The target is the heme-degrading monooxygenase HmoA from Variovorax: MIKHIVMWKLRGETPEQRRQNAGQLAESFHSLRGRIPGLLHLEIGIDTSGVDYACDVVLYSEFASQADLEAYASHPEHLRVKREVGNLRIARHQVDYFTTRLAA

The starting binder is a nanobody: QLQLVESGGGLVQAGGSMRLSCAASGTIDIDAAGWHRQAPGKQRELVARIVDGRTHYDDSVKGRFTISRDNTKNTVYLQMNSLKVEDTAVYYCAADLEYDEYTPYDAFPYWGQGTQVTVSS

A model of the two together, with the target as the first chain:
């Protein structure tokens, strides 16, 4: 299983505008649920800390395999989401890793 | 929505040169851009790609074609030198506003309408 975790800073002149943009981004990404082969979990988190060094939003996702993550990159539904999000994302930070997660 | 408009195509003799341009709408920062081509009866293929100043070329055009960007005009160029009849195709500009390294060469979200390049012998 692969964790694909991406944090973005978003366009917006005010904290309220950035929060509204985060909500729009979240709706677009949530629409991927059930549409992407091998996507096991998808979560969008919106920052509540408000500290100067925080990003505005996080995508937390889990894929069954590296091949599934790579296929996601070109999936028509993902390309649709990229078009919907447009230029809202102005900075990106990412960690991808294999999990040794223990069953809960 | 981002719109891409190609220009600069036309008729050229073999051994000649041509420069294609691709202009993006607005003041949008393009993260990755590419030129693709489709010859009659063939699949569309990557010609050149640029990401953060790093370039990649198909082997058939390496050393003859150069992809570049003009960040002040949000424009992508393809300089084509030593043209061959085999380079005859419709050339398409493609762009991505946030490129993912996993993305296949032909999976760009944004595409232009294409410009014809015809190389005569």
């Amino acid at each position: 299983m692969i964790k694909h975790i991406v944090m973005w800073k978003l366009r917006g002149e005010t904290p309220e505008q950035r929060r509204q943009n985060a909500g729009q981004l979240a709706e677009s990404f949530h629409s991927l649920r059930g549409r992407i082969p091998g996507l096991l979990h998808l979560e969008i988190g919106i920052d509540t800390s408000g500290v100067d060094y925080a990003c505005d939003v996080v995508l937390y996702s889990e894929f069954a395999s590296q091949a599934d993550l790579e296929a996601y990159a070109s999936h028509p539904e993902h390309l649709r989401v990229k078009r919907e999000v447009g230029n809202l994302r102005i900075a990106r930070h990412q960690v991808d890793y294999f999990t040794t997660r223990l069953a809960a | 929505q981002l719109q891409l408009v190609e220009s600069g195509g036309g008729l050229v003799q073999a051994g000649g040169s041509m420069r294609l341009s691709c202009a993006a709408s607005g003041t949008i920062d393009i993260d990755a851009a590419g030129w693709h081509r489709q010859a009659p009866g063939k699949q569309r293929e990557l010609v050149a790609r640029i990401v953060d100043g790093r370039t990649h070329y198909d082997d058939s055009v390496k050393g003859r074609f150069t992809i570049s960007r003009d960040n002040t005009k949000n424009t992508v160029y393809l300089q084509m030198n030593s043209l061959k009849v085999e380079d005859t195709a419709v050339y398409y500009c493609a762009a991505d506003l946030e490129y993912d390294e996993y993305t296949p060469y032909d999976a760009f979200p944004y595409w232009g309408q294409g410009t014809q390049v015809t190389v005569s012998s």

The site on HmoA spans helical residues such as Ser74, Lys82 and Arg83, a loop carrying Gly86, Asn87 and Arg89, and strand residues including Trp8 and Arg92. It mixes positive charge with nonpolar surface, and the nanobody meets it mainly through CDR3, its third binding loop. All structures and binding outcomes here come from computation, not measurement.

Each candidate mutates the working design, the best binder so far, and its mutations carry forward only if it ranks higher. Residues are numbered sequentially along each chain, not by an antibody scheme. Mutated residues always belong to the binder, and both chains happen to have an Asp96.

## Candidate 1: Glu98 to Gln

Glu98 forms salt bridges with target Arg89 and Arg92 and a hydrogen bond to Trp8. Changing it to Gln renders the nanobody a weaker predicted binder. Gln keeps the Trp8 bond and adds one to the Arg89 backbone, but that probably does not repay the loss of both salt bridges.

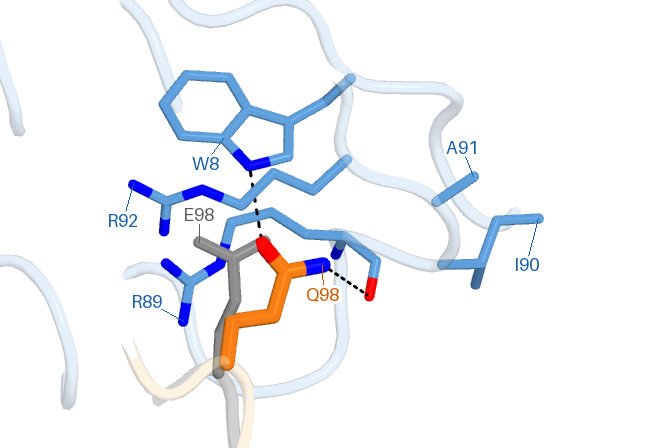
Glu98 to Gln, with the old side chain gray, the new one orange, and target Trp8 and Arg89 through Arg92 blue. Here and below, any dashes link polar atoms that lie close in one sampled model; the text goes by what most predictions agree on, which may be fewer bonds.

## Candidate 2: Asp96 to Thr, Glu98 to Arg

Binder Asp96 pairs with target Lys82, and Glu98 with Arg89 and Arg92. Carrying Thr and Arg in their place, the binder is predicted to fall far short of the working design. No reliable binding arrangement emerges. Removing two acids and adding a positive charge plausibly suits this basic site poorly, though the mutations cannot be judged separately.

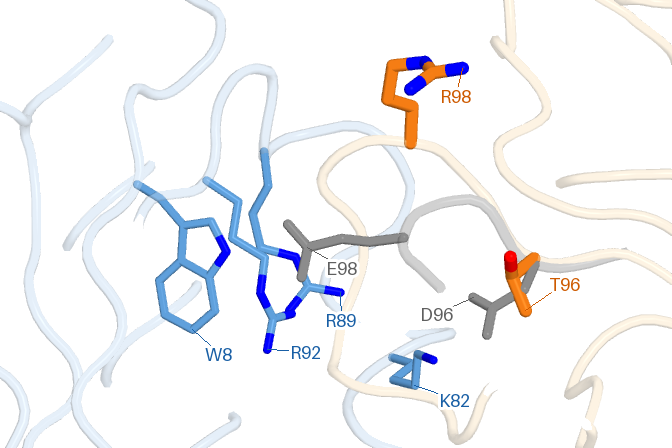
Asp96 to Thr and Glu98 to Arg, overlaid on the earlier pose beside target Trp8, Lys82, Arg89 and Arg92.

## Candidate 3: Ala107 to Leu

Let's talk about Ala107, which rests against target Ser74. Mutating it to Leu badly hurts predicted binding, and the nanobody no longer has a clear placement. There may be room here only for a small side chain.

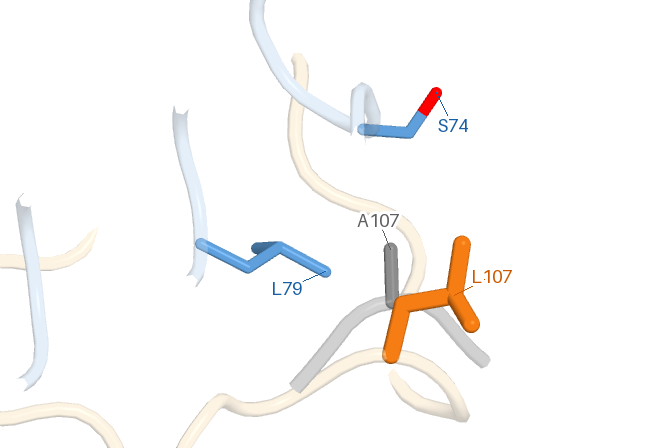
Ala107 to Leu, near target Ser74 and Leu79.

## Candidate 4: Ile28 to Tyr

Ile28, in CDR1, only grazes target Asn87. What Tyr does here, basically, is boost predicted binding, so it joins the working design. Tyr28 lies against Asn87, and binder Pro109 gains a backbone hydrogen bond to target Arg83. The larger ring likely closes a gap at the edge of the interface.

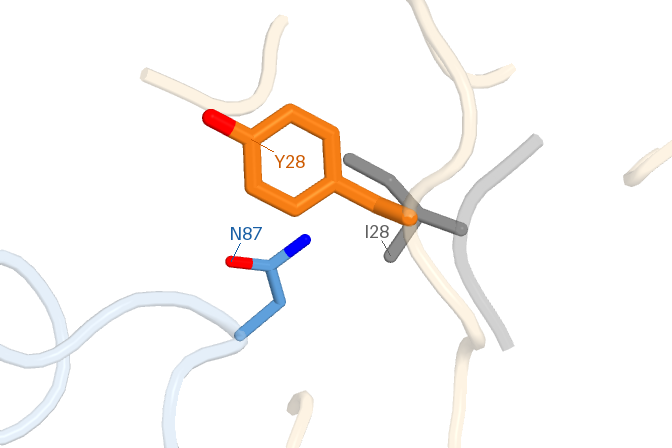
Ile28 to Tyr, beside target Asn87.

## Candidate 5: Asp96 to Asn, Tyr102 to Lys

Binder Asp96 pairs with target Lys82, while Tyr102 touches target Leu69, Glu70 and Asp96, hydrogen bonding to the last. If they become Asn and Lys, the nanobody is expected to bind far worse. Its placement turns uncertain. Losing the salt bridge, the aromatic ring or both could be responsible.

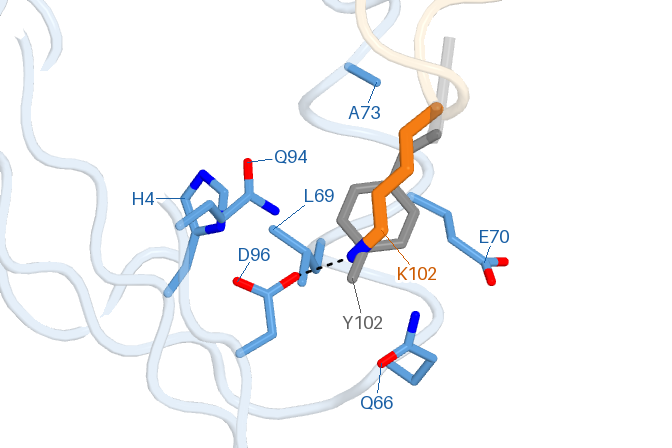
Tyr102 to Lys, among target residues including Leu69, Glu70 and Asp96.

## Candidate 6: Glu98 to Met

Glu98 still holds target Trp8, Arg89 and Arg92. Replacing it with Met renders the binder less potent in the prediction. Met lies along target Arg89, Ile90, Ala91 and Arg92, but Glu's polar contacts vanish, as does binder Asp100's salt bridge to Arg92. In this version of the loop, the added packing seems insufficient to compensate.

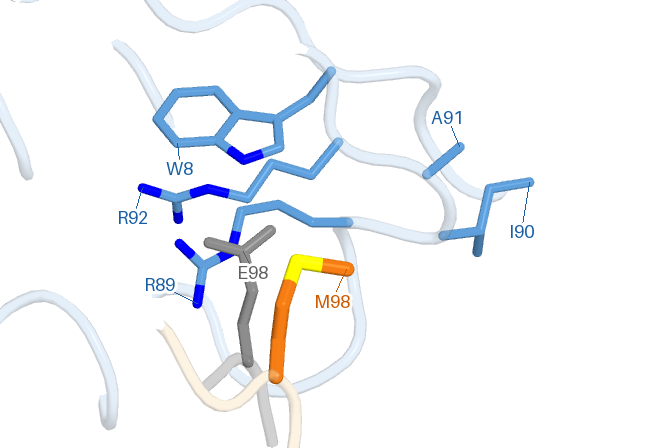
Glu98 to Met, with target Trp8 and Arg89 through Arg92.

## Candidate 7: Tyr110 to Glu

Tyr110 leans on target Arg83 and hydrogen bonds to its backbone. With Glu here, the binder is predicted to underperform the working design. Glu still touches Arg83, but loses the hydrogen bond and forms no salt bridge. Tyrosine's reach and shape apparently matter more than an opposite charge.

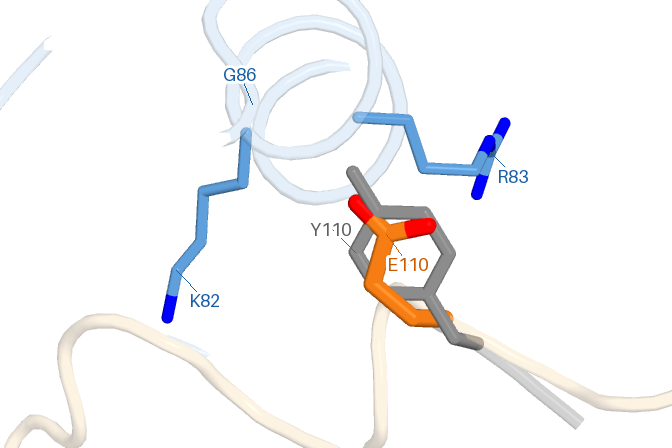
Tyr110 to Glu, near target Lys82, Arg83 and Gly86.

## Candidate 8: Glu98 to Trp

Consider Trp in place of Glu98, the partner of target Trp8, Arg89 and Arg92. It hurts computed binding severely. The ring covers Arg89 through Arg92, but the salt bridges and the Trp8 contact are gone. Since Met costs less, rigid bulk is probably an additional burden.

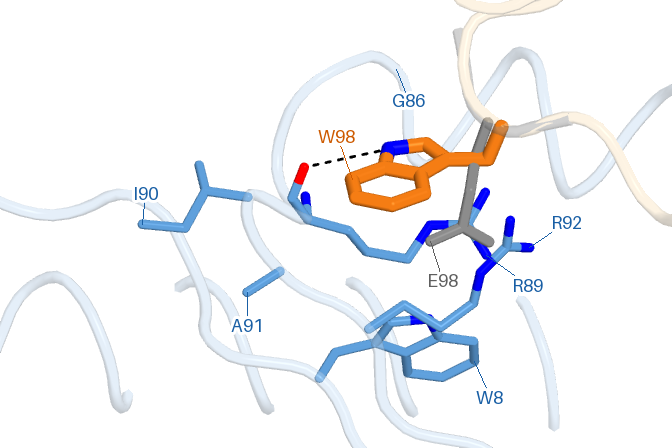
Glu98 to Trp, with target Trp8, Gly86 and Arg89 through Arg92.

## Candidate 9: Leu97 to Thr, Pro104 to Tyr

Leu97 sits against target Gly86 and Asn87, and Pro104 against Ser74. What Thr and Tyr do together is sharply reduce predicted binding, leaving no trustworthy picture of the complex. Thr may cover too little of the target's loop, or Tyr may crowd its helix.

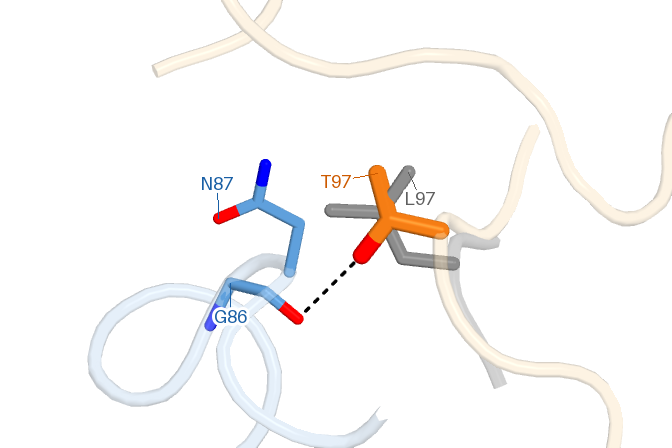
Leu97 to Thr, beside target Gly86 and Asn87.

## Candidate 10: Pro109 to Glu

Pro109 nestles against target Lys82 and Arg83, with a backbone hydrogen bond to the latter. If it becomes Glu, binding is predicted to be much worse. The binder finds no settled position. Despite the positive neighbors, this spot may need proline's compact ring and constrained backbone.

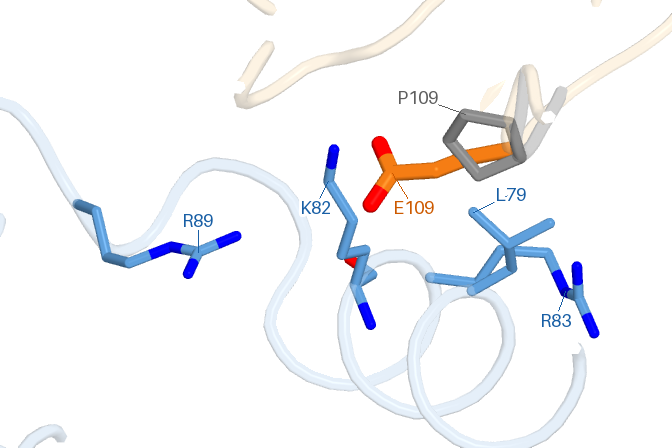
Pro109 to Glu, overlaid on the earlier pose near target Leu79, Lys82, Arg83 and Arg89.

## Candidate 11: Tyr28 to Glu, Tyr99 to Met

Tyr28 rests on target Asn87, while Tyr99 has no lasting target contact. Mutating them to Glu and Met renders the binder weaker in the prediction. Glu28 still reaches Asn87, but binder Glu98 loses its packing against target Trp8. A subtle loop shift is possible, and either mutation could contribute.

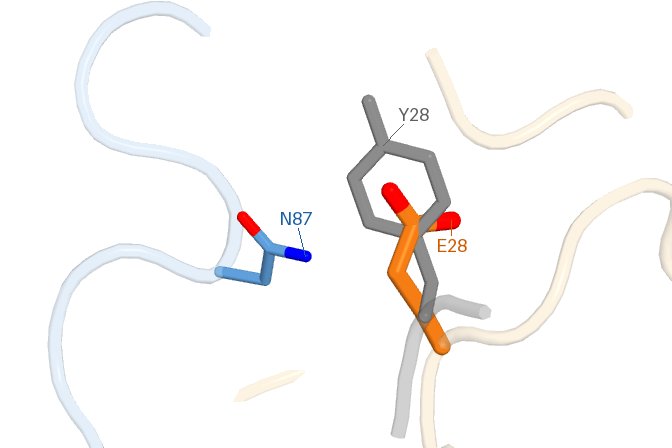
Tyr28 to Glu, beside target Asn87.

## Candidate 12: Glu101 to Pro, Pro104 to Arg

Glu101 makes no consistent target contact, and Pro104 touches target Ser74. The binder carrying Pro101 and Arg104 outperforms the working design in predicted binding, and both mutations carry forward.

Arg104 keeps the Ser74 contact and adds a backbone hydrogen bond to it, while binder Asp100 now meets target Ala73. Relocating the proline may reshape the loop favorably, but neither mutation can take the credit alone.

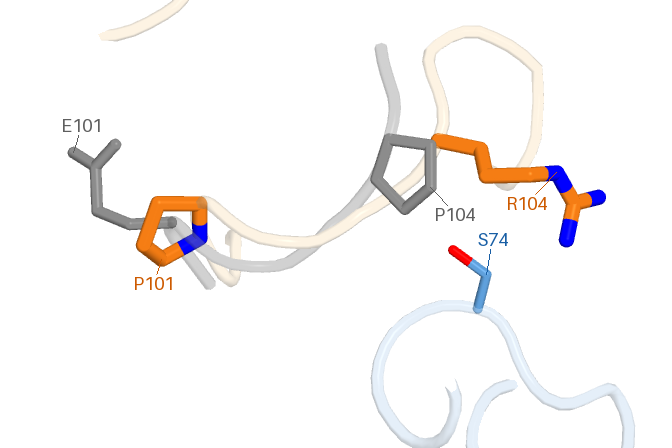
Glu101 to Pro and Pro104 to Arg, with target Ser74.

## Candidate 13: Asp29 to Ile, Asp96 to Glu

Let's turn to binder Asp29, in CDR1 with no stable target contact, and binder Asp96, paired with target Lys82. Changing them to Ile and Glu greatly hurts predicted binding.

Glu96 keeps the salt bridge, and binder Thr103 gains a hydrogen bond to Lys82. However, Glu98 loses its backbone bond to that lysine, and Asp100 lets go of target Ala73 and Arg92. The longer acid may displace the loop, though Ile29 could also matter.

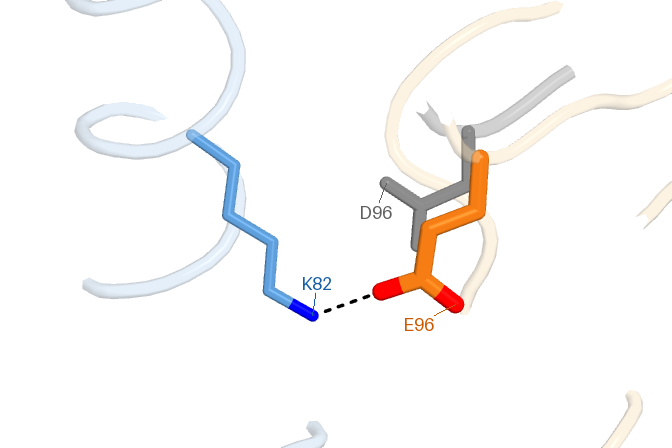
Binder Asp96 to Glu, beside target Lys82.

## Candidate 14: Glu98 to Met

Glu98, now in a loop containing Pro101 and Arg104, still engages target Trp8, Arg89 and Arg92. What Met does here is improve predicted binding, and it enters the working design.

Met covers Arg89 through Arg92 as in candidate 6, but this time also touches Trp8 and keeps the backbone hydrogen bond to target Lys82. Binder Asp100 retains its Arg92 salt bridge, adds one to Lys82, and trades target Ala73 for His78. The altered loop likely lets Met supply packing while Asp100 handles the charge, a reminder that a mutation's value depends on its neighbors.

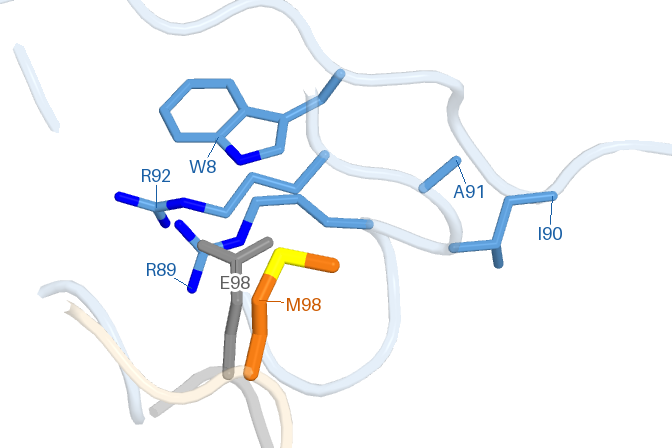
Glu98 to Met, beside target Trp8 and Arg89 through Arg92.

## Candidate 15: Asp96 to Gln

Binder Asp96 still forms its salt bridge with target Lys82. If Gln replaces it, the nanobody is expected to bind far more weakly. No dependable complex results. Gln is both neutral and longer, and every replacement tried here is consistent with a need for a short acid.

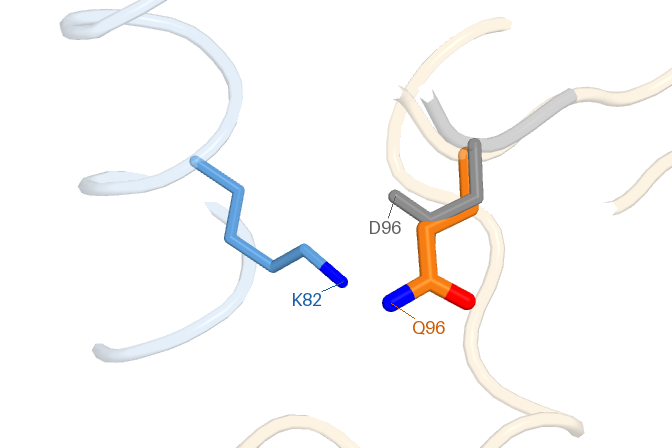
Binder Asp96 to Gln, overlaid on the earlier pose beside target Lys82.

## Candidate 16: Met98 to Trp, Asp100 to His

Met98 covers target Trp8 and Arg89 through Arg92, while Asp100 touches His78 and pairs with Lys82 and Arg92. Substituting Trp and His renders the binder far less potent in the prediction.

Trp98 keeps Met's partners, and binder Tyr99 gains a backbone hydrogen bond to Arg92. His100 touches target Ala73 and His78 but makes neither salt bridge. Lost charge is a likely cause, perhaps compounded by Trp's bulk.

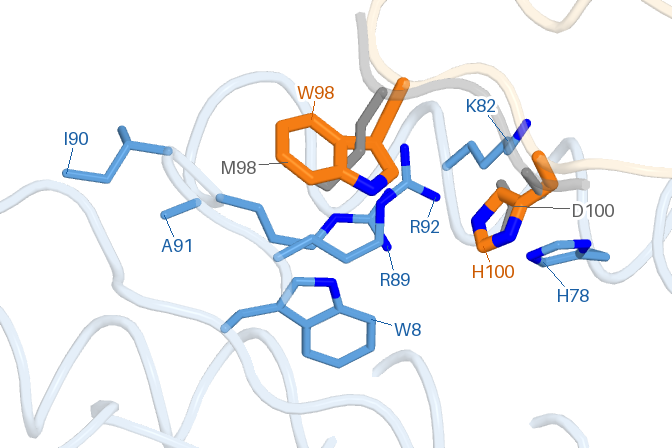
Met98 to Trp and Asp100 to His, with target Trp8, His78, Lys82 and Arg89 through Arg92.

## Candidate 17: Tyr110 to Arg

Tyr110 lies against target Arg83 and bonds to its backbone. Carrying Arg instead, the binder trails the working design by a wide predicted margin. Its position on HmoA becomes unclear. Losing the ring while placing two positive charges together is a plausible explanation.

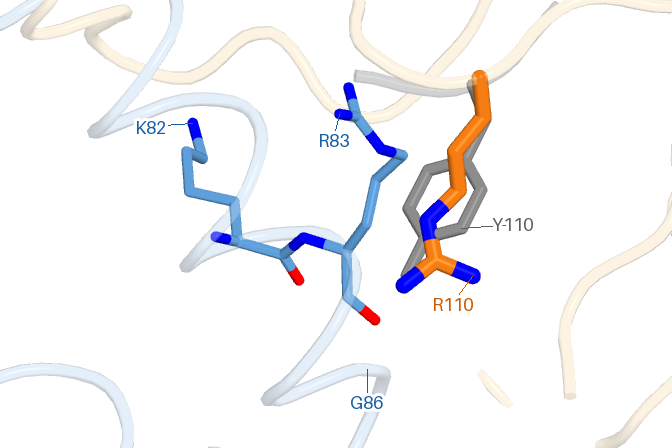
Tyr110 to Arg, overlaid on the earlier pose near target Lys82, Arg83 and Gly86.

## Candidate 18: Tyr102 to Asn

Let's look at Tyr102, which now hydrogen bonds to target Gln66 and rests on Leu69 and Glu70. Mutating it to Asn hurts modelled binding greatly.

Asn keeps Leu69 and bonds to target Asp96, but loses Gln66 and Glu70. Binder Asp100 also gives up target His78 and Lys82, despite some new packing elsewhere. The ring probably both covers the helix and steadies the loop.

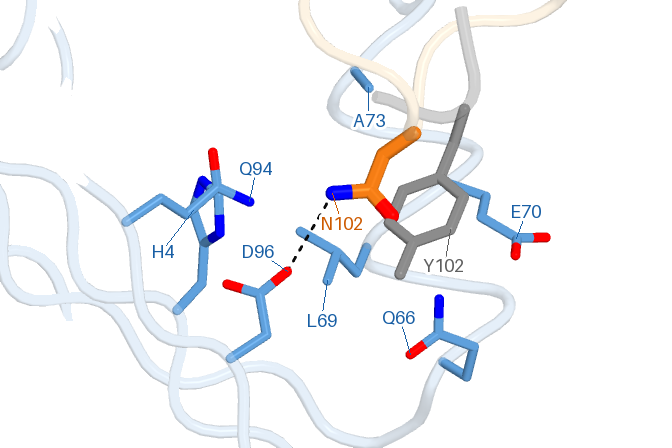
Tyr102 to Asn, among target residues including Gln66, Leu69, Glu70 and Asp96.

## Candidate 19: Leu97 to Gln, Pro101 to Gln

Leu97 contacts target Gly86 and Asn87, while Pro101 just brushes target Ala73, Arg92 and Gln94. What Gln at both positions does is cut predicted binding steeply.

Gln97 retains only Gly86. Gln101 and Tyr102 gain hydrogen bonds to target Asp96, but Met98 loses target Trp8 and Lys82, and Asp100 leaves His78. The new polar contacts seem to come at the expense of the loop's fit, through either mutation or both.

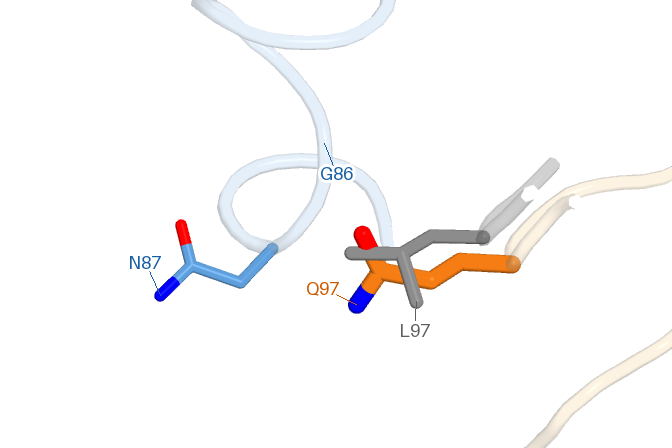
Leu97 to Gln, beside target Gly86 and Asn87.

## What HmoA wants from a binder

The best design is candidate 14, predicted to bind far better than the start, with a confidently modelled interface. It carries Ile28 to Tyr, Glu98 to Met, Glu101 to Pro and Pro104 to Arg.

Its sequence is: QLQLVESGGGLVQAGGSMRLSCAASGTYDIDAAGWHRQAPGKQRELVARIVDGRTHYDDSVKGRFTISRDNTKNTVYLQMNSLKVEDTAVYYCAADLMYDPYTRYDAFPYWGQGTQVTVSS

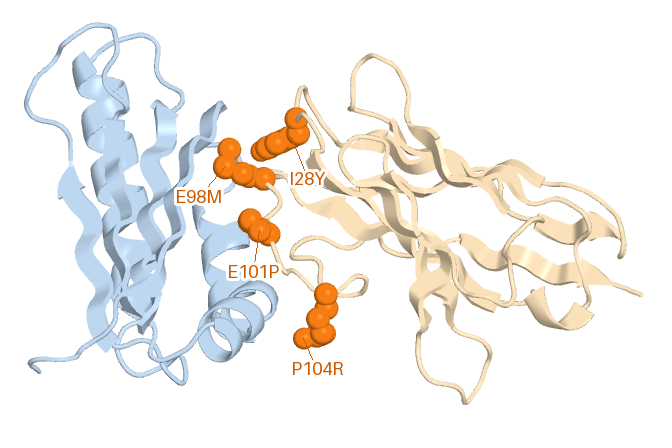
The final complex, with the target pale blue, the binder pale orange, and side chains that differ from the start as orange spheres.

The predictions favor a CDR3 that combines well-placed acids with close packing. Short acids at binder positions 96 and 100 meet target Lys82, with Asp100 also reaching Arg92. Leu97 covers target Gly86 and Asn87, while flexible, nonpolar Met98 spans Trp8 and Arg89 through Arg92. Met is preferred to Glu only with the Pro101 and Arg104 pair in place.

Around that center, the predictions favor tyrosines: Tyr28 against target Asn87, Tyr102 against Gln66, Leu69 and Glu70, and Tyr110 against Arg83. Compact residues suit the remaining contacts, with Ala107 beside target Ser74 and Pro109 beside Lys82 and Arg83.

They disfavor replacing binder Asp96, putting Trp at 98 or Leu at 107, and trading the contact tyrosines for charged or small polar residues. Negative charge is not favored everywhere on this basic site, either: at binder positions 109 and 110, the existing rings are predicted to serve better than Glu.